Target, a bacterial barstar (barnase inhibitor) domain-containing protein: MTQATIISIPSDRIHDWDSFHRVFQEVLGFPDFYGCNMDAWIDCMTYVDDPDAGLSSITVAKGEVLILRIDHADALQRRCPEQYRALVECSAFVNQRRDKPGESPVLALMLGGWF

Starting design, a 94-residue minibinder: QKKKLTDAEKEKAYEFLVKEIMELGTKGKEEPPAMRAARQANLKELLDVLPDDKLIELAEMIRKAANVLSDEEEAALFAELIQIIVEEAEKKAQ

Co-folded model of the target and the binder:
């Protein structure tokens, strides 16, 4: 059974790309040099199981998964369809990059509030 | 050091999985293939945090819900999702 850590993302603070990146940077503790683009987001999340990488203050142990809990995800999708799609697709891409020996998936989404 | 999900957190994850599977099975045919694939991959990761007996219970409930569907495309999507759940349960039993 995979162990996990759940972190809530305050989706009500996300209204555009700028707020998307600021919210994730604040909640997960991305570094001050964070580039505020999805390539940077992917890099930070890819190494969430490596506290020595210095790309996130919120980390998990090797073999654990970080679960991003997002309440009111239906409202987020309606308000911010590009950011929602990127969140879902890039989270899957983070895990895809880790499909190699000695690595394991690190990320999952709990997107609640489907109506 | 390691955080284990509490019983309440596991129950919340189970409730979320039921909703997600039902939406993928009933509305997944209307989504772009890339988005549906990403949601299915995400589903596998959430299933992995649950014990195998809960996964068997989930598969059984989804199978019962799918048995009343008349839409062949929806039935095929549910069969695919059920297979993913069963494969995860078999993996955990090893």
């Amino acid at each position: 059974m995979t162990q996990a850590t759940i972190i809530s993302i305050p989706s009500d603070r996300i209204h555009d790309w700028d707020s998307f990146h600021r919210v994730f940077q604040e909640v997960l503790g991305f570094p001050d040099f964070y580039g505020c683009n999805m390539d940077a987001w992917i890099d930070c999340m890819t190494y969430v199981d490596d506290p020595d990488a210095g790309l996130s203050s919120i980390t998990v142990a090797k073999g654990e998964v970080l679960i991003l809990r997002i309440d009111h995800a239906d409202a987020l999708q309606r308000r911010c369809p590009e950011q929602y799609r990127a969140l879902v697709e890039c989270s899957a891409f983070v895990n895809q990059r880790r499909d190699k020996p000695g690595e394991s998936p690190v990320l999952a989404l709990m997107l609640g509030g489907w109506f | 050091q390691k955080k284990k999900l509490t019983d309440a957190e596991k129950e919340k994850a189970y409730e979320f999985l039921v909703k997600e599977i039902m939406e993928l099975g009933t509305k997944g045919k209307e989504e772009p293939p890339a988005m549906r694939a990403a949601r299915q991959a995400n589903l596998k990761e959430l299933l992995d945090v649950l014990p195998d007996d809960k996964l068997i219970e989930l598969a059984e409930m989804i199978r019962k819900a799918a048995n009343v569907l008349s839409d062949e495309e929806e039935a095929a999507l549910f069969a695919e999702l059920i297979q993913i759940i069963v494969e995860e349960a078999e993996k955990k039993a090893q």

The site spanned the target's N-terminus, strand residues including Ile6, Ile67 and Ala108 to Leu111, and a helix bearing Arg85 and Val88. The binder met it mainly through helices 1 and 2. All structures and outcomes came from comparing computed models, and none was measured.

## Trial 1: Lys3, Glu9

With Lys3→Gly/Glu9→Arg, the binder was predicted to bind far less avidly. Binder Glu9 had rested on target Ile6, while Lys3 only grazed the target. The variant could not be placed reliably; repulsion between the new arginine and target Arg69 was one possible cause.

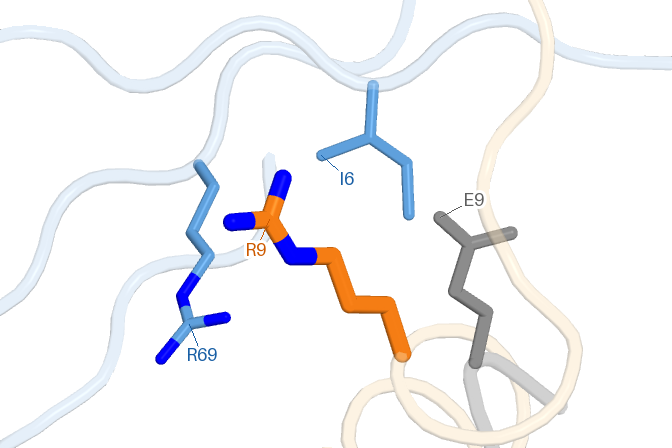
Glu9→Arg overlaid on the earlier pose, with the old side chain gray, the new one orange, and target Ile6 and Arg69 blue. The close-ups each come from a single predicted structure, whose polar contacts are dashed; some don't hold up in repeat predictions, and the text doesn't count them.

## Trial 2: Phe16, Lys19, Glu45, Leu46

Phe16→Asn/Lys19→Ile/Glu45→Arg/Leu46→Pro rendered the modelled binder far less potent than the start. No dependable pose emerged. Binder Phe16 and Leu46 had both covered target Met110, so nonpolar packing was probably lost, and proline may also have distorted helix 2.

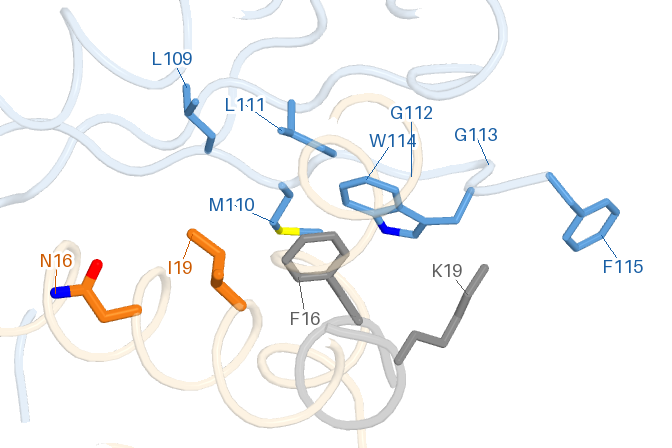
Phe16→Asn/Lys19→Ile on the earlier pose, near target Met110, Leu111 and Trp114.

## Trial 3: Lys3, Phe16, Asn42, Asp48

In short, the prediction for Lys3→Glu/Phe16→Ala/Asn42→Val/Asp48→Asn was much worse. The set removed the binder's ring against target Met110 and Leu111, and the amide that hydrogen-bonded to the backbone of target Leu109. Either loss could have contributed to the uncertain pose.

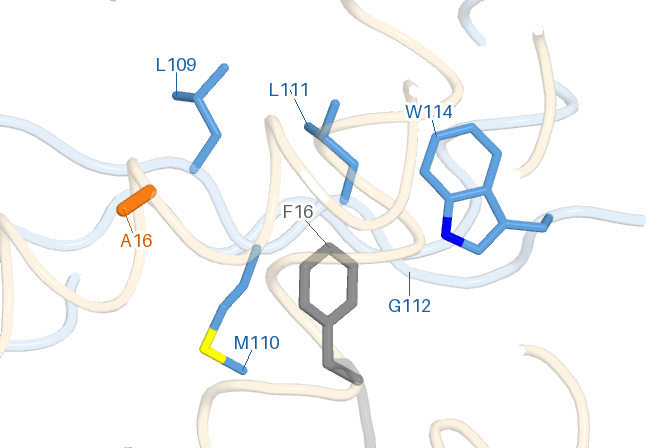
Phe16→Ala on the earlier pose, near target Met110 and Leu111.

## Trial 4: Lys12, Ala34

The computed binding call for Lys12→Glu/Ala34→Leu was a large gain. Binder Lys12 had only brushed target Arg69 and Met110; glutamate packed against both and formed a salt bridge with the arginine. Binder Leu34 lay against target Glu89, which alanine had scarcely reached, and binder Lys19 gained a hydrogen bond to the backbone of target Leu111. Charge pairing and fuller packing may both have helped, and both substitutions were carried forward.

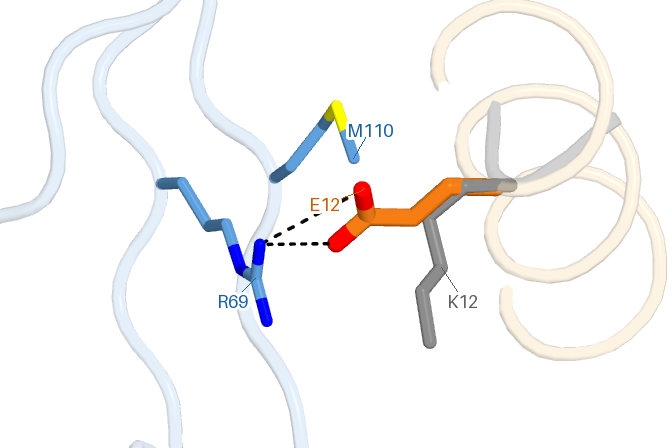
Lys12→Glu beside target Arg69 and Met110.

## Trial 5: Lys4, Asn42

With Lys4→Asn/Asn42→Ile, the binder was expected to bind much less avidly than the best design so far. Its position became uncertain. Binder Lys4 had touched target Gln3, and Asn42 had bonded to the backbone of target Leu109. Nonpolar, β-branched isoleucine may have fitted that helical position poorly.

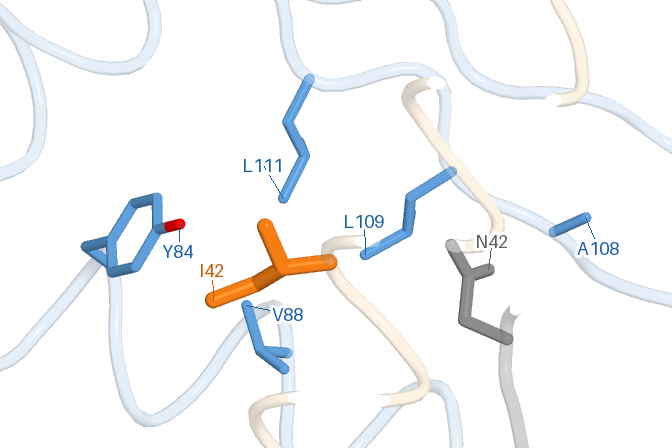
Asn42→Ile on the earlier pose, near target Val88 and Leu109.

## Trial 6: Glu23, Lys92

Glu23→Arg/Lys92→Ala left the binder less potent in the prediction. Both positions were peripheral: binder Arg23 lost a faint contact around target Trp114, and binder Ala92 still only skimmed the target's N-terminus. The pose shifted, which these light contacts did not explain.

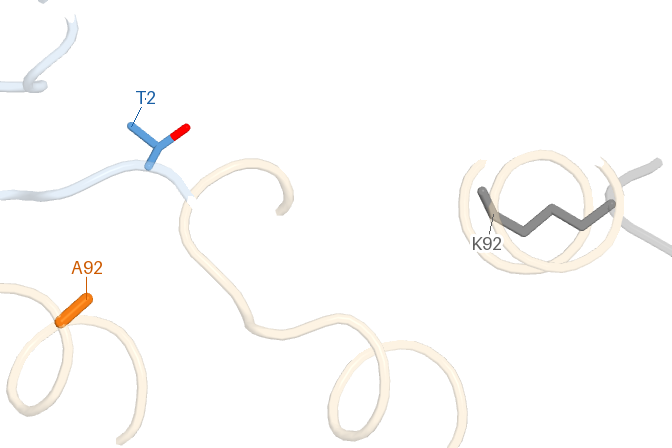
Lys92→Ala near target Thr2, with the old binder laid onto the new pose.

## Trial 7: Leu5, Leu34, Asp48, Leu50

Summed up, Leu5→Tyr/Leu34→Ile/Asp48→Glu/Leu50→Ala was predicted to be far worse. It yielded no trustworthy complex. Tyrosine may have been too bulky where binder Leu5 had met target Ala4 and Ile6, and lengthening binder Asp48 may have upset its hydrogen bond to target Thr2.

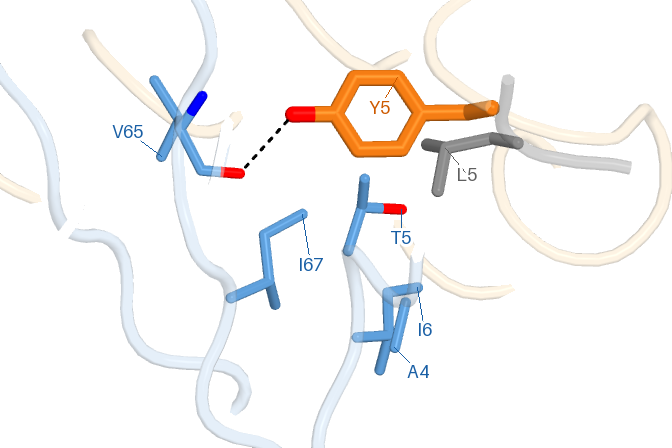
Leu5→Tyr near target Ala4, Ile6 and Ile67.

## Trial 8: Phe16, Asn42, Glu45, Val49

For Phe16→Ala/Asn42→Thr/Glu45→Val/Val49→Ala, the modelled call was a large loss. The old side chains had contacted target Met110, Leu109, Pro105 and Ile67, respectively. Shrinking them together probably left too little packing, and no reliable pose was found.

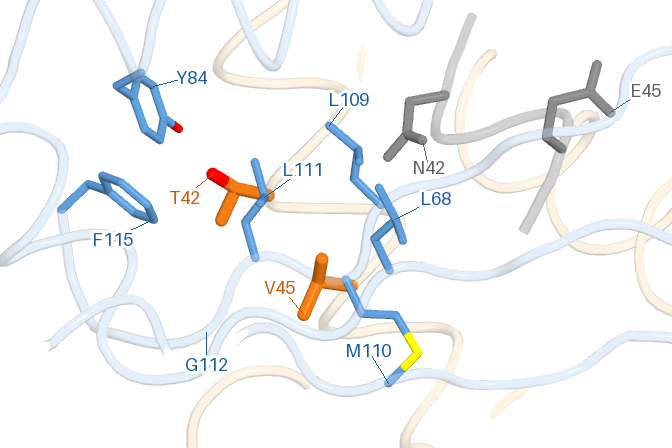
Asn42→Thr/Glu45→Val on the earlier pose, with target Tyr84, Leu109 and Met110.

## Trial 9: Gln1, Glu45, Asp48, Val68

With Gln1→Ser/Glu45→Val/Asp48→Met/Val68→Asn, the binder was predicted to bind far more avidly. Binder Val45 kept the contact with target Pro105 and added target Val65. Binder Met48 gave up aspartate's side-chain hydrogen bond to target Thr2, retained the backbone one, and packed against target Thr2 and Pro105. Nonpolar side chains plausibly suited this patch better than carboxylates, which are costly to bury.

Binder positions 1 and 68 made no lasting contact, while Asn42 moved its hydrogen bonding from target Leu109 to the backbone of target Val88 and Ala92. All four substitutions were carried forward.

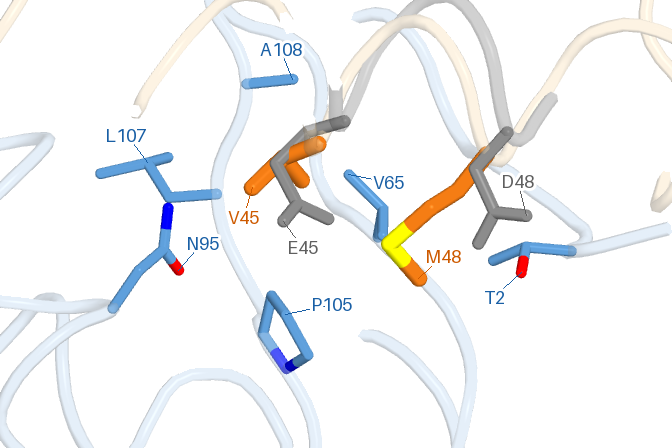
Glu45→Val/Asp48→Met beside target Thr2, Val65 and Pro105.

## Trial 10: Glu12, Phe16, Leu34, Asn42

Glu12→Lys/Phe16→Ala/Leu34→Ala/Asn42→Thr made computed binding much weaker than in the best design so far. Binder positions 12 and 16 lost their hold on target Phe115, Met110 and Leu111, binder Ala34 hardly reached target Glu89, and the pose moved. Binder Thr42 still packed but lacked asparagine's hydrogen bonds.

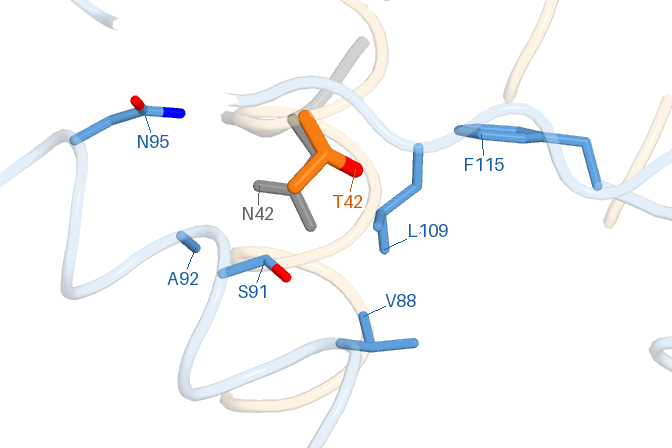
Asn42→Thr near target Ser91, Ala92 and Leu109.

## Trial 11: Met35, Val45

In a word, the prediction for Met35→Tyr/Val45→Leu was worse. Binder Tyr35 traded target Tyr84 for Glu89, and binder Leu45 additionally reached target Ala108. Binder Asn42 switched back to target Leu109, suggesting that the larger side chains altered how helix 2 sat.

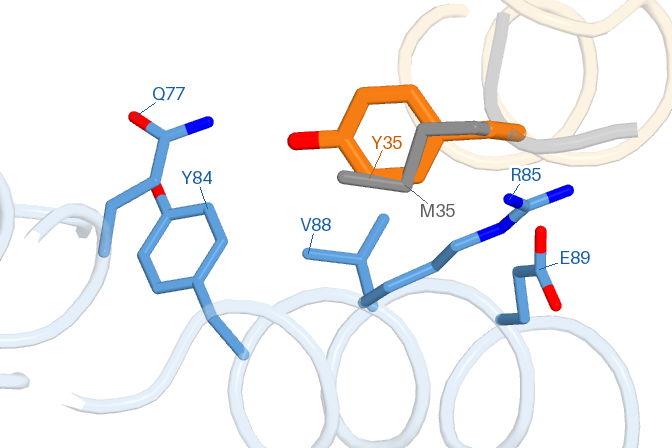
Met35→Tyr near target Tyr84, Arg85, Val88 and Glu89.

## Trial 12: Lys29, Gln40, Asn42, Ile82

The predicted binding call for Lys29→Ser/Gln40→Ala/Asn42→Leu/Ile82→Gln was a loss. Binder Leu42 packed more widely than asparagine but could not hydrogen-bond to the backbone of target Val88 and Ala92. That may have been the cost, although the other positions, with little or no target contact, could have acted through the fold.

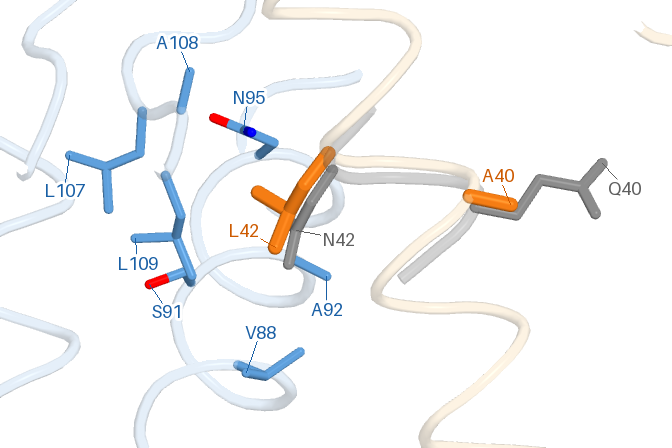
Asn42→Leu/Gln40→Ala with target Val88, Ser91, Ala92 and Leu109.

## Trial 13: Lys3, Glu12

With Lys3→Met/Glu12→Met, the binder was expected to bind about as before. Binder Met12 lay on target Arg69 and Met110 instead of Phe115, and binder position 3 stayed marginal. An acid at 12 therefore seemed dispensable here. Neither substitution was kept.

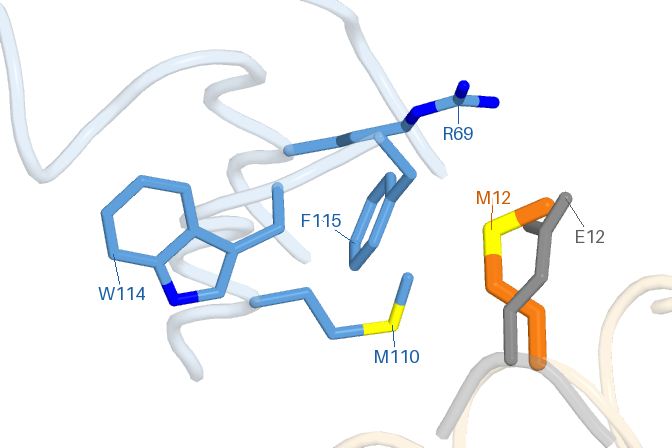
Glu12→Met near target Arg69, Met110 and Phe115.

## Trial 14: Lys4, Glu12, Leu34, Val49

Lys4→Leu/Glu12→Arg/Leu34→Arg/Val49→Pro lowered the binder's predicted potency. Binder Arg34 formed a salt bridge with target Glu89, but binder Arg12 brought positive charge close to target Arg69. Proline at binder position 49 lost valine's contact with target Ile67 and may have strained the helix.

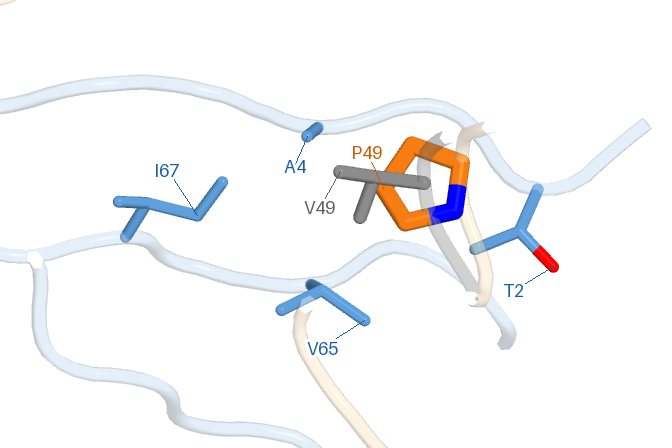
Val49→Pro near target Ala4 and Ile67.

## Trial 15: Glu12, Phe16

Put briefly, Glu12→Lys/Phe16→Ala was computed to be far worse. Binder Lys12 still touched target Phe115, while binder Ala16 met that residue instead of target Met110 and Leu111. Losing the ring over this nonpolar surface was a likely cause, though the charge reversal could have contributed.

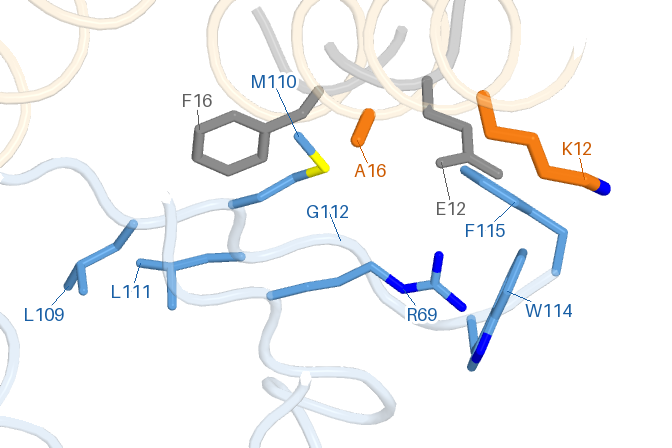
Glu12→Lys/Phe16→Ala near target Arg69, Met110, Leu111 and Phe115.

## Trial 16: Met35, Met48

The modelled call for Met35→Lys/Met48→Ser was a large loss of binding. Binder Lys35 left target Tyr84, Arg85 and Val88 and merely grazed Gln77. Binder Ser48 kept the backbone bond to target Thr2 but lost the packing there and on target Pro105. The pose shifted, perhaps because the methionines had anchored both ends of helix 2.

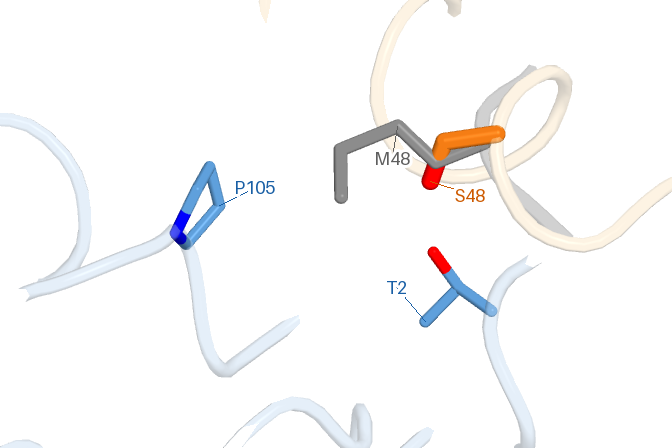
Met48→Ser beside target Thr2 and Pro105.

## Trial 17: Glu12, Phe16, Met48, Leu50

With Glu12→Asn/Phe16→Trp/Met48→Ser/Leu50→Phe, the binder was predicted to bind less avidly. Binder Trp16 preserved the contacts with target Met110 and Leu111 and added Gly112. However, binder Asn12 and Phe50 made no stable contact and Ser48 lost methionine's packing, so the cost may have lain outside the ring.

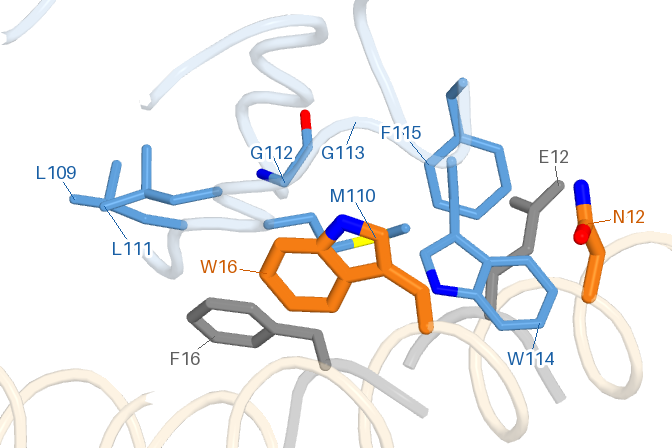
Phe16→Trp/Glu12→Asn near target Met110, Leu111, Gly112 and Phe115.

## Trial 18: Lys4, Asn42

Lys4→Leu/Asn42→Phe rendered the modelled binder less potent. Binder Leu4 still met target Gln3. Binder Phe42 replaced hydrogen bonds with broad packing on target Val88, Ser91, Ala92, Ala108 and Leu109. Binder Pro32, Leu34 and Ala38 lost contacts with the target helix, as though the ring had propped them away.

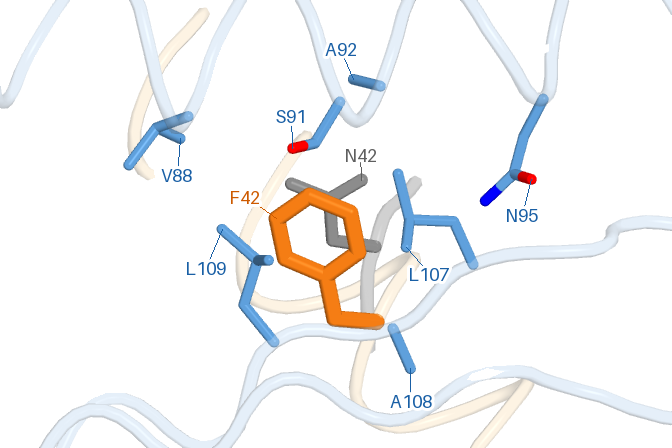
Asn42→Phe near target Val88, Ala92, Ala108 and Leu109.

## The best design

The trial 9 design was the best overall, predicted to bind far better than the start. It carried Gln1→Ser/Lys12→Glu/Ala34→Leu/Glu45→Val/Asp48→Met/Val68→Asn.

Its sequence: SKKKLTDAEKEEAYEFLVKEIMELGTKGKEEPPLMRAARQANLKVLLMVLPDDKLIELAEMIRKAANNLSDEEEAALFAELIQIIVEEAEKKAQ

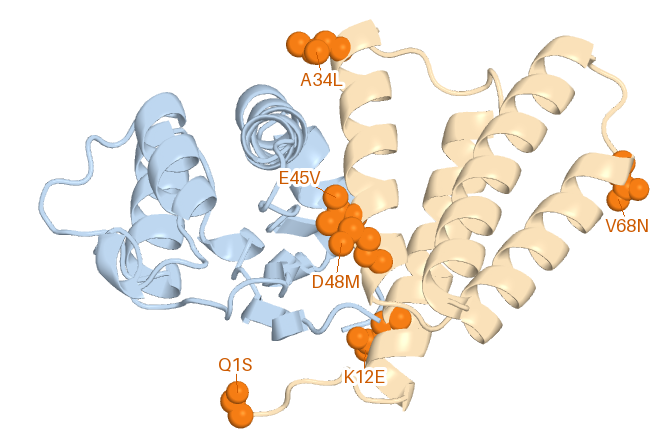
The final complex, with the target pale blue, the binder pale orange and side chains differing from the start as orange spheres.

## What the target wants

Substitutions always came in groups, so preferences at single positions were inferred. The predictions favored nonpolar binder side chains over the target's strands and neighboring loops: an aromatic at 16 on target Met110 and Leu111; Leu5, Leu46 and Val49 around target Ile67; and valine at 45 with methionine at 48 on target Pro105. Against the target helix, they favored binder Leu34, Met35 and a compact hydrogen-bonding asparagine at 42. Binder position 12 accepted glutamate or methionine.

The predictions disfavored binders with positive charge at 9 or 12, small residues at 16, serine at 48, lysine or tyrosine at 35, proline at 46 or 49, or any tested replacement for Asn42, even one that touched more of the target.